Design review of a helical minibinder against a Deinococcus GGDEF domain-containing protein

The starting design is a 78-residue minibinder with three helices, and it sits against a GGDEF domain-containing protein from Deinococcus mainly through its second helix. All structures and effects described here are computed, with each comparison resting on a predicted interface and not on a measurement.

Target sequence: MMDDSQPMNSAPQGALIRDPDSGAYSRELFAPRLAEEAARATRELSALTLCLLEVRAEGGLSGDQVREVLALVRQTLRVSDVIFRFSDAEFLLMLPATIKSDGQMTCERLLQNLRGQLPAEVSLHVGLATHPEDLLDHEKLLDLLYARKDAAVQAGPDTCVSTGS

Starting design: WRRRVRRFLARLSSMSSPEEQLMELAKLEMNILSYIAAYRREFAETDDPEEIREAIEDIRDLKEILEEVQELMEEVAR

Co-folded model of the target and the binder:
């Protein structure tokens, strides 16, 4: 194995790691952060809530709409909460020290705020899951979030699904 | 867990009103109960003797901490 202590001038730039306007991280940073936050939650006997938000728009979101969504998400969340952009339309919200009922309230507030600022043809769908209430094994949380987000899509616009699967 | 909970409890008792202390203790109680339930679900889903033993030990430790938290909640509420 080659010596990995070499300084890397090719380190990711801010745009590749984090959106400077909203603070959203790239998807590649989620798995290590999840492991850290799940371990912290277990050690502190606290809960970790995750929300997977899909913002569905025919033809996709414009860059201005993405910036508006991220700004509204940041305004709704605490400074300790972490935002990841998972795809063009998907945003994962990581809420440390947050039990499921509090996460549900935050999610409902987020949907209300986004609905008020987005055109009617944009639909909002959230899957929500909480460690440890839904799953002790944090490695399975993302699959549960996608299953619940997909159920929210089937249930109709502006829906959060936090149970089942 | 015991050391982190003891540190939390020591800080809490020195810095908060009784009402704030009860709220934080109730949150900790709810979280401990959630972890006990989560370990019981995992215990019910495995046949691995080592996983079963670890879950039983973890549940025992959590129940002891739960009792300490509940006793302190009663003391603060008096």
């Amino acid at each position: 194995m080659m010596d990995d202590s070499q300084p890397m001038n090719s380190a990711p730039q801010g745009a590749l790691i984090r959106d400077p306007d909203s603070g959203a991280y790239s998807r590649e940073l989620f798995a290590p952060r999840l492991a850290e936050e799940a371990a912290r939650a277990t050690r502190e006997l606290s809960a970790l809530t995750l929300c997977l938000l899909e913002v569905r728009a025919e033809g996709g979101l414009s860059g201005d709409q993405v910036r508006e969504v991220l700004a509204l998400v940041r305004q709704t969340l605490r400074v300790s909460d972490v935002i990841f952009r998972f795809s063009d339309a998907e945003f994962l919200l990581m809420l440390p020290a947050t039990i499921k009922s509090d996460g549900q309230m935050t999610c409902e507030r987020l949907l209300q705020n986004l609905r008020g600022q987005l055109p009617a043809e944009v639909s909002l769908h959230v899957g929500l899951a909480t460690h440890p209430e839904d799953l002790l094994d944090h490695e399975k949380l993302l699959d549960l979030l996608y299953a619940r987000k997909d159920a929210a899509v089937q249930a109709g616009p502006d829906t959060c699904v936090s149970t089942g699967s | 867990w015991r050391r982190r909970v003891r540190r939390f409890l020591a800080r809490l008792s020195s810095m908060s009103s009784p009402e704030e202390q009860l709220m934080e203790l109730a949150k900790l109680e709810m979280n401990i109960l959630s972890y006990i339930a989560a370990y019981r679900r995992e215990f019910a889903e495995t046949d691995d003797p080592e996983e079963i033993r670890e879950a039983i030990e973890d549940i025992r430790d959590l129940k002891e901490i739960l009792e300490e938290v509940q006793e302190l909640m009663e003391e603060v509420a008096r």

The site has two neighboring parts. One runs from target A41 to S46, where a helix ends in a loop, and meets binder W1, R4, N31, I32 and L62. The other lies along target H131 to L136 and meets binder A38, Y39, R41 and E42. Binder Y35 touches both. Each round mutates the parent, meaning the best design so far, and is judged against it.

Round 1 makes Y35I. The tyrosine packs against target T42, L45, P132 and L136, and hydrogen bonds to H131 and the backbone of A41, T42 and S46. The variant's bond with the target is predicted to be far weaker than the parent's. No reliable pose emerges, probably because a short, branched side chain cannot span the site as the ring does. The tyrosine stays.

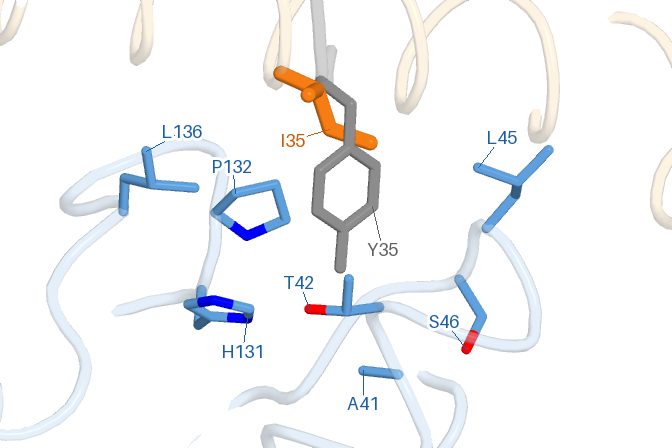
Y35I beside target T42, L45, H131, P132 and L136, with the old side chain in gray, the new one in orange and target residues in blue. Only one of the repeated predictions is pictured each time, with dashes for its possible hydrogen bonds; the text goes by what most predictions agree on, which may be fewer bonds.

Round 2 makes R4F/S34A/Y35F/F43L. Binder R4 lies against target R43, placing two positive charges together, and S34 grazes target P132. Y35 bridges the site, while F43 has no lasting target contact. The prediction is a far better binder, and it becomes the parent. F4 packs on target E44 and L45, and F35 keeps the tyrosine's packing without its hydrogen bonds. A34 and L43 change little, while binder I65 now reaches target L45. Relief of charge repulsion and extra cover for L45 are plausible reasons, though no single mutation can take the credit.

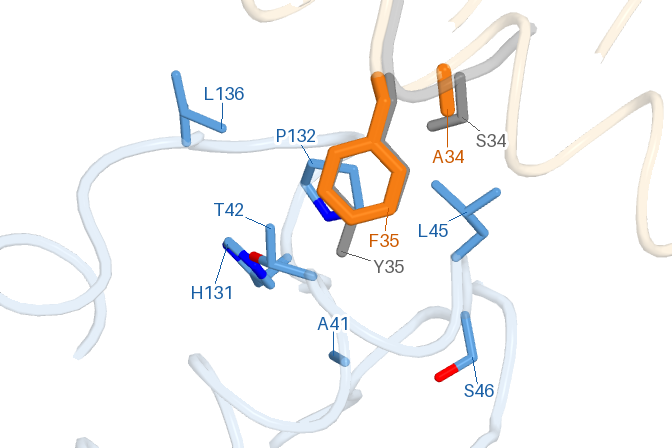
Y35F and S34A near target T42, L45, H131, P132 and L136.

Round 3 makes F4K/L28F/F35L/Y39D. Binder F4, L28 and F35 all touch target L45, and Y39 rests on target L136. Predicted recognition of the target is far poorer than the parent's, so the set is dropped. The variant has no dependable pose. Losing three aromatic side chains, two of them to charged residues, may leave the target's leucines poorly covered.

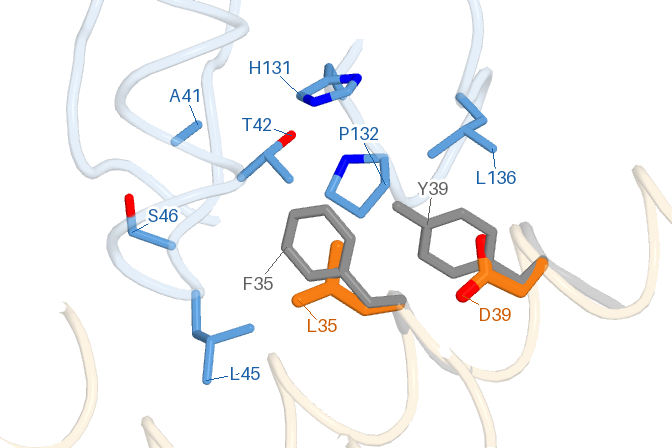
F35L and Y39D, laid onto the parent's pose, near target T42, L45, P132 and L136.

Round 4 makes A34E/A38K/Y39T/E42L. Binder A34 brushes target P132, and the other three pack on target L136. The modelled bond is far weaker than in the parent, which is retained. The complex cannot be placed with confidence. A long, charged lysine may crowd L136, and glutamate may be unwelcome near target E133, but these effects cannot be separated.

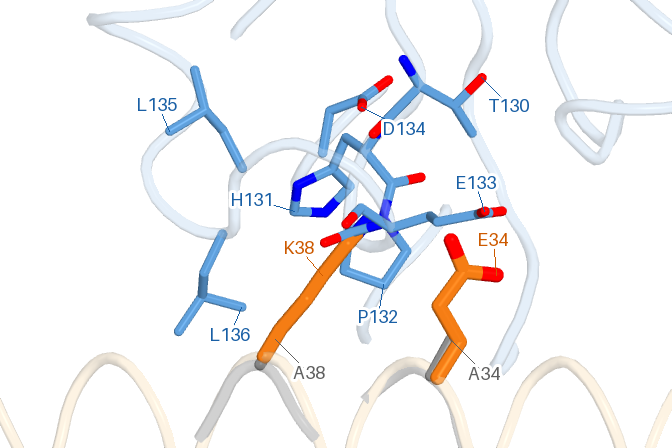
A34E and A38K, laid onto the parent's pose, beside target P132, E133 and L136.

Round 5 makes R60E, reversing a charge on the binder's third helix at a position with no steady target contact. Essentially no change in binding is predicted, and the parent keeps R60. The glutamate also stays clear of the target, which likely explains why the charge matters so little.

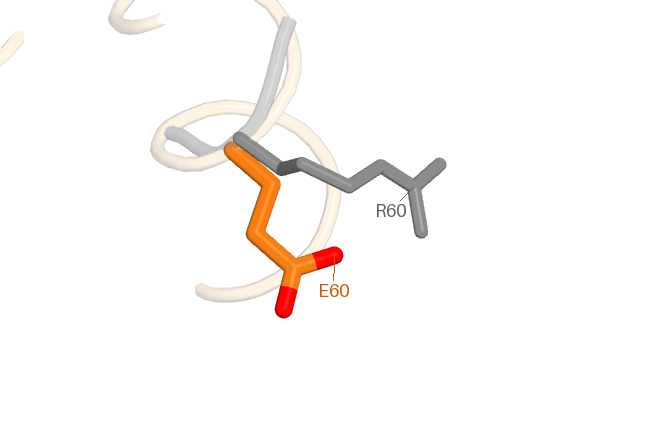
R60E, with no target residue close enough to draw.

Round 6 makes I32V/A34S/F35D/A38Q. In the parent, I32 touches target L45, A34 skims P132, F35 bridges the site and A38 meets L136. Recognition is computed to be far poorer, and the variant is set aside. The binder adopts a different pose, in which S34 hydrogen bonds to target R33 and E37, D35 forms a salt bridge with R40, Q38 lies on E44 and V32 loses contact. These polar contacts apparently do not make up for the original hydrophobic packing.

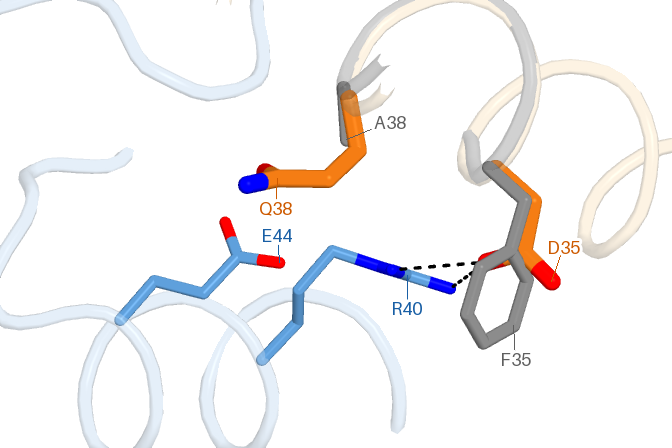
F35D and A38Q near target R40 and E44, with the parent laid onto the new pose.

Round 7 makes W1G/N31S/A34M/R41Y. Binder W1 packs on target R43 and L45, and A34 lightly touches P132. Three of the residues hydrogen bond to target backbone: W1 at T42, N31 at L45, and R41 at P132 and E133. The variant's bond is expected to be far weaker, so the parent stands. No trustworthy pose is found, perhaps because anchors in both parts of the site change together.

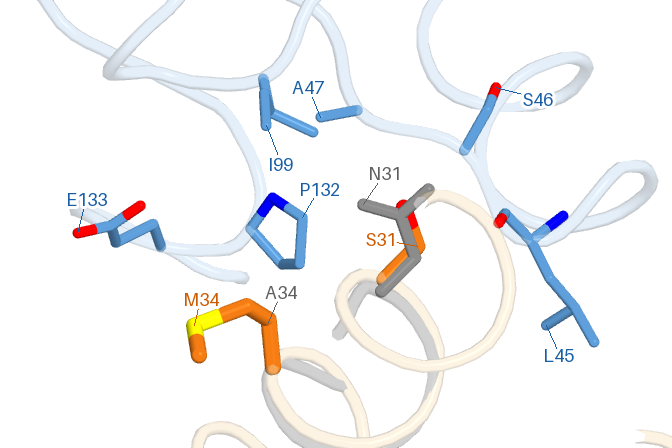
N31S and A34M near target L45, S46, I99, P132 and E133.

Round 8 makes R7N/I32S/R41N/L62S. Binder R7 grazes target E44, I32 and L62 pack on L45, and R41 reaches the backbone of P132 and E133. A far worse binder is predicted, and nothing is kept. The pose is too uncertain to read. Serines would offer L45 little hydrophobic surface and might loosen the binder's own helix packing, while asparagine lacks arginine's reach.

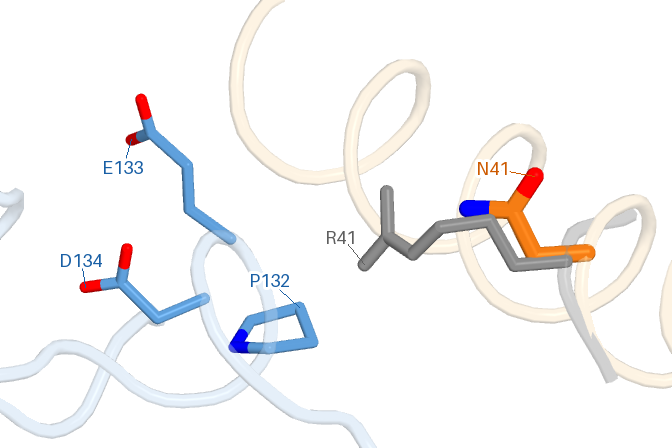
R41N beside target P132, E133 and D134.

Round 9 makes R7K/N31L/A38M/E42W. Binder R7 sits at the fringe by target E44, N31 hydrogen bonds to the L45 backbone, and A38 and E42 flank L136. Modelled recognition is far poorer than in the parent, which carries on. There is no convincing pose. Leucine cannot make the side-chain hydrogen bond of asparagine, and two bulkier residues may overfill the space around L136.

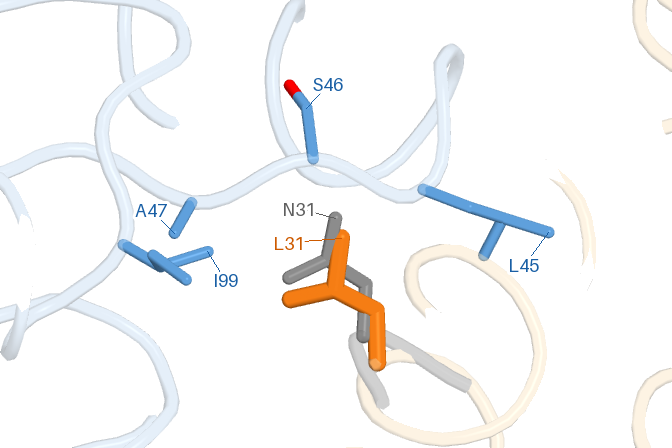
N31L near target L45, S46, A47 and I99.

Round 10 makes L28A, shortening a binder leucine that packs on target L45. The predicted bond is weaker than the parent's, and L28 stays. Alanine no longer reaches the target, and binder E42 also loses its contact with target L136. The leucine seems to help enclose L45, and the more distant loss may reflect a small shift in seating.

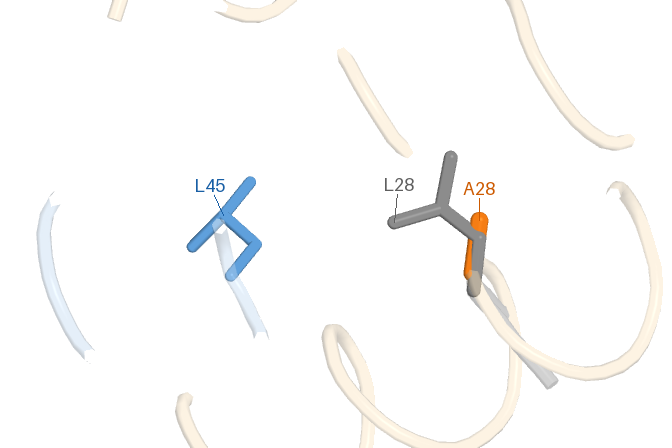
L28A beside target L45.

Round 11 makes A34L, enlarging a residue that only brushes target P132. Predicted binding is about unchanged, so A34 remains. The leucine packs on target E133, while binder I65 loses touch with target L45. The position evidently has room for a larger side chain, but filling it brings no net benefit.

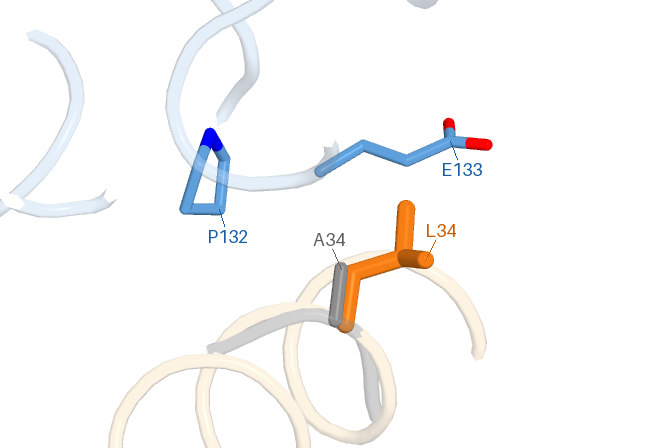
A34L beside target P132 and E133.

Round 12 makes R7K/M30I/N31G/Y39R. Binder R7 and M30 make glancing contact with target E44 and I99, respectively. N31 hydrogen bonds to the L45 backbone, and Y39 covers L136. Expected recognition falls far below the parent's, and the set is discarded. No pose is well supported. Glycine removes the side chain at 31 and tends to destabilize helices, and arginine may suit L136 less than tyrosine does.

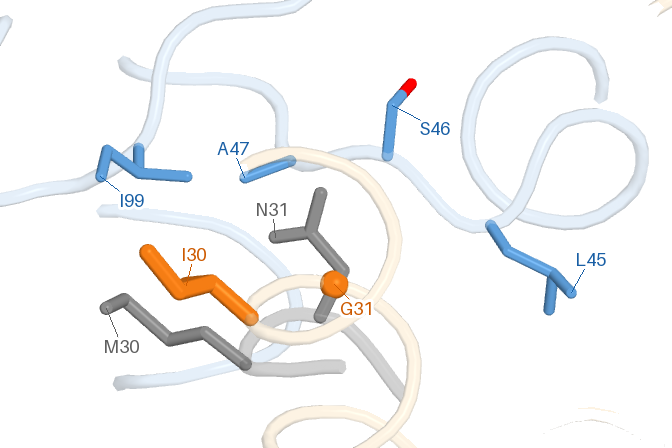
N31G and M30I near target L45, S46, A47 and I99.

Round 13 makes F4N, replacing the ring that packs on target E44 and L45. The bond is predicted to be about as strong as in the parent, which keeps F4. Asparagine trades that packing for a hydrogen bond to the backbone of target R43. Position 4 therefore need not be aromatic. Both residues avoid the starting design's like-charge pairing with R43, which may be what counts.

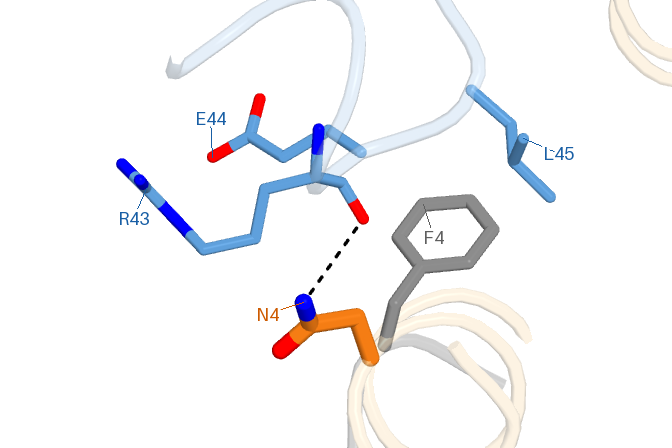
F4N near target R43, E44 and L45.

Round 14 makes F4M/N31Q/Y39H/R41V. Binder F4 and Y39 supply packing on target L45 and L136, respectively, while N31 and R41 hydrogen bond to target backbone. The computed result is a far worse binder, and it is not carried forward. M4, Q31 and H39 retain their packing, but the hydrogen bonds from 31 and 41 disappear, and V41 has no steady contact. Binder I32 and I65 also leave target L45. A new salt bridge from binder R7 to target E44 does not appear to offset these losses.

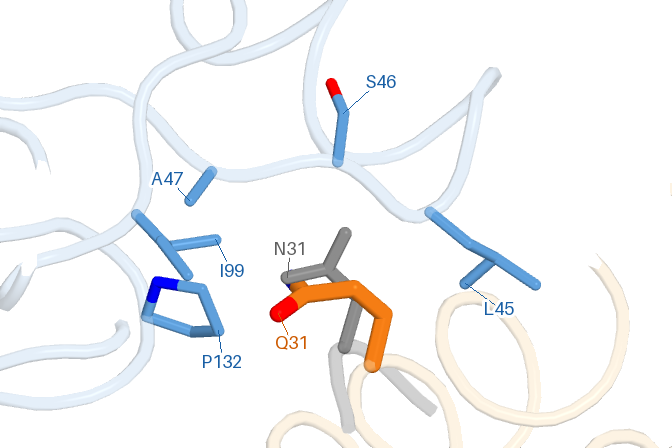
N31Q near target L45, S46, I99 and P132.

Round 15 makes M30R, at a position where methionine only skims target I99. Predicted recognition improves over the parent, and this variant becomes the new parent. R30 packs on I99. Arginine can probably lay the nonpolar part of its side chain on the isoleucine while leaving its charged tip in water, extending the edge of the interface.

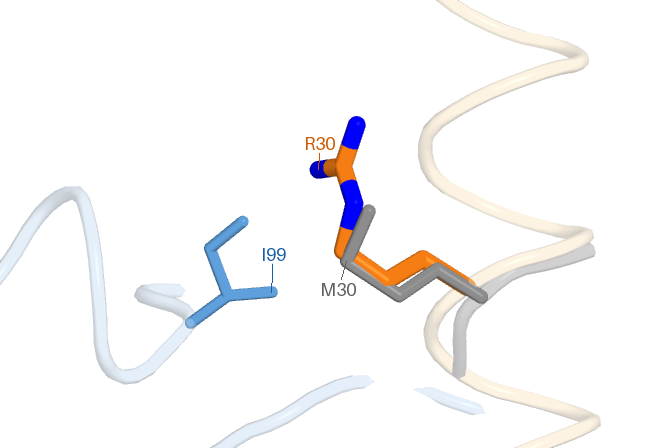
M30R beside target I99.

Round 16 makes N31I. The asparagine packs on target L45 and S46 and hydrogen bonds to the L45 backbone. The modelled bond with the target is weaker than the parent's, so N31 stays. Isoleucine keeps the packing and adds target I99, but loses the hydrogen bond. Binder R30 also comes off I99, and E42 off L136. With only one mutation involved, this suggests that asparagine's polar contact and fit are worth more than extra hydrophobic surface.

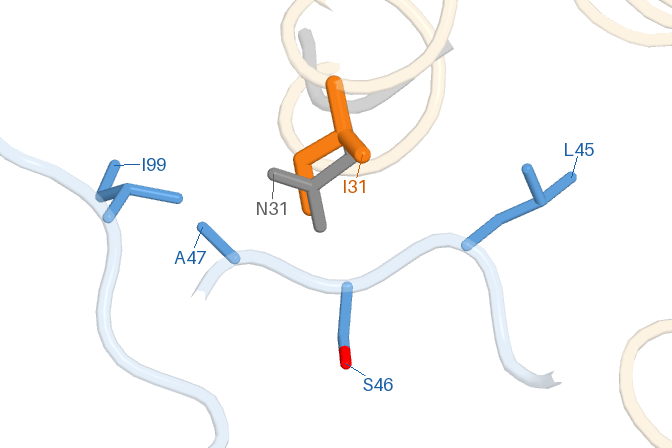
N31I near target L45, S46, A47 and I99.

Round 17 makes F4Q/R7S/L28F/F35I. Binder F4 packs on target E44 and L45, R7 grazes E44, L28 meets L45 and F35 spans the site. The prediction is a far worse binder, and the parent holds. F28 still touches L45, but Q4 keeps only E44, S7 loses contact and I35 no longer reaches T42 or L136. Binder W1 loses its packing on target R43, and N31 and L62 lose theirs on L45. Round 1 makes the isoleucine at 35 a likely contributor.

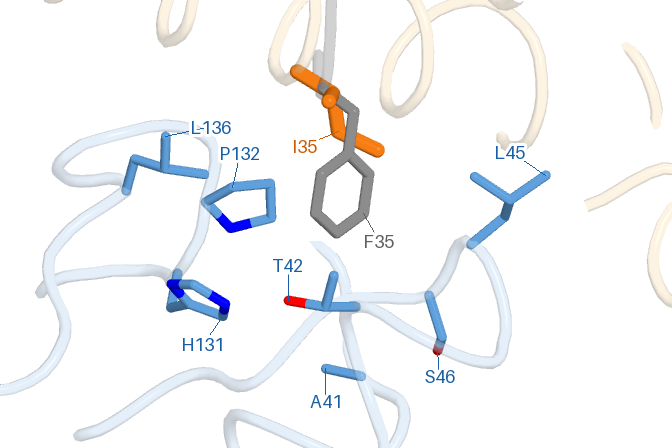
F35I near target T42, L45, P132 and L136.

The best design overall comes from round 15 and carries R4F/M30R/S34A/Y35F/F43L. Its modelled interface is confident, and it is predicted to bind far better than the starting design.

Final design: WRRFVRRFLARLSSMSSPEEQLMELAKLERNILAFIAAYRRELAETDDPEEIREAIEDIRDLKEILEEVQELMEEVAR

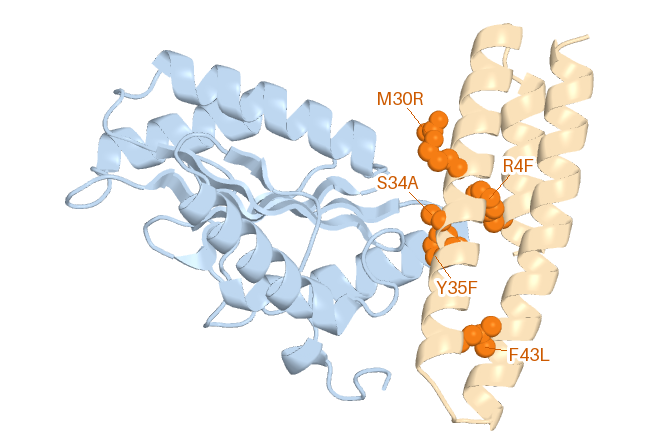
The final complex, with the target in pale blue, the binder in pale orange and side chains that differ from the start as orange spheres.

The predictions favor a binder that encloses target L45 and bridges from there to P132 and L136. Position 35 makes that bridge and does best with an aromatic ring, with phenylalanine showing that the tyrosine hydroxyl is dispensable. Binder W1, F4, L28 and L62 surround L45, and the full leucine at 28 is preferred to alanine. Asparagine is favored at 31 for a fit that includes a hydrogen bond to the target backbone, and arginine at 30 adds packing on target I99.

In the other part of the site, the favored arrangement has a small A38, with Y39 and E42, against target L136, and the long R41 reaching the backbone of P132 and E133. The evidence here is less direct, since these positions change only in combinations. There is more freedom at 4, which accepts phenylalanine or asparagine, at 34, which accepts alanine or leucine, and at 60, which takes either charge. The predictions argue against an aliphatic or charged residue at 35, against trading backbone hydrogen bonds for packing alone and, more tentatively, against bulk at 38 or a positive charge facing target R43.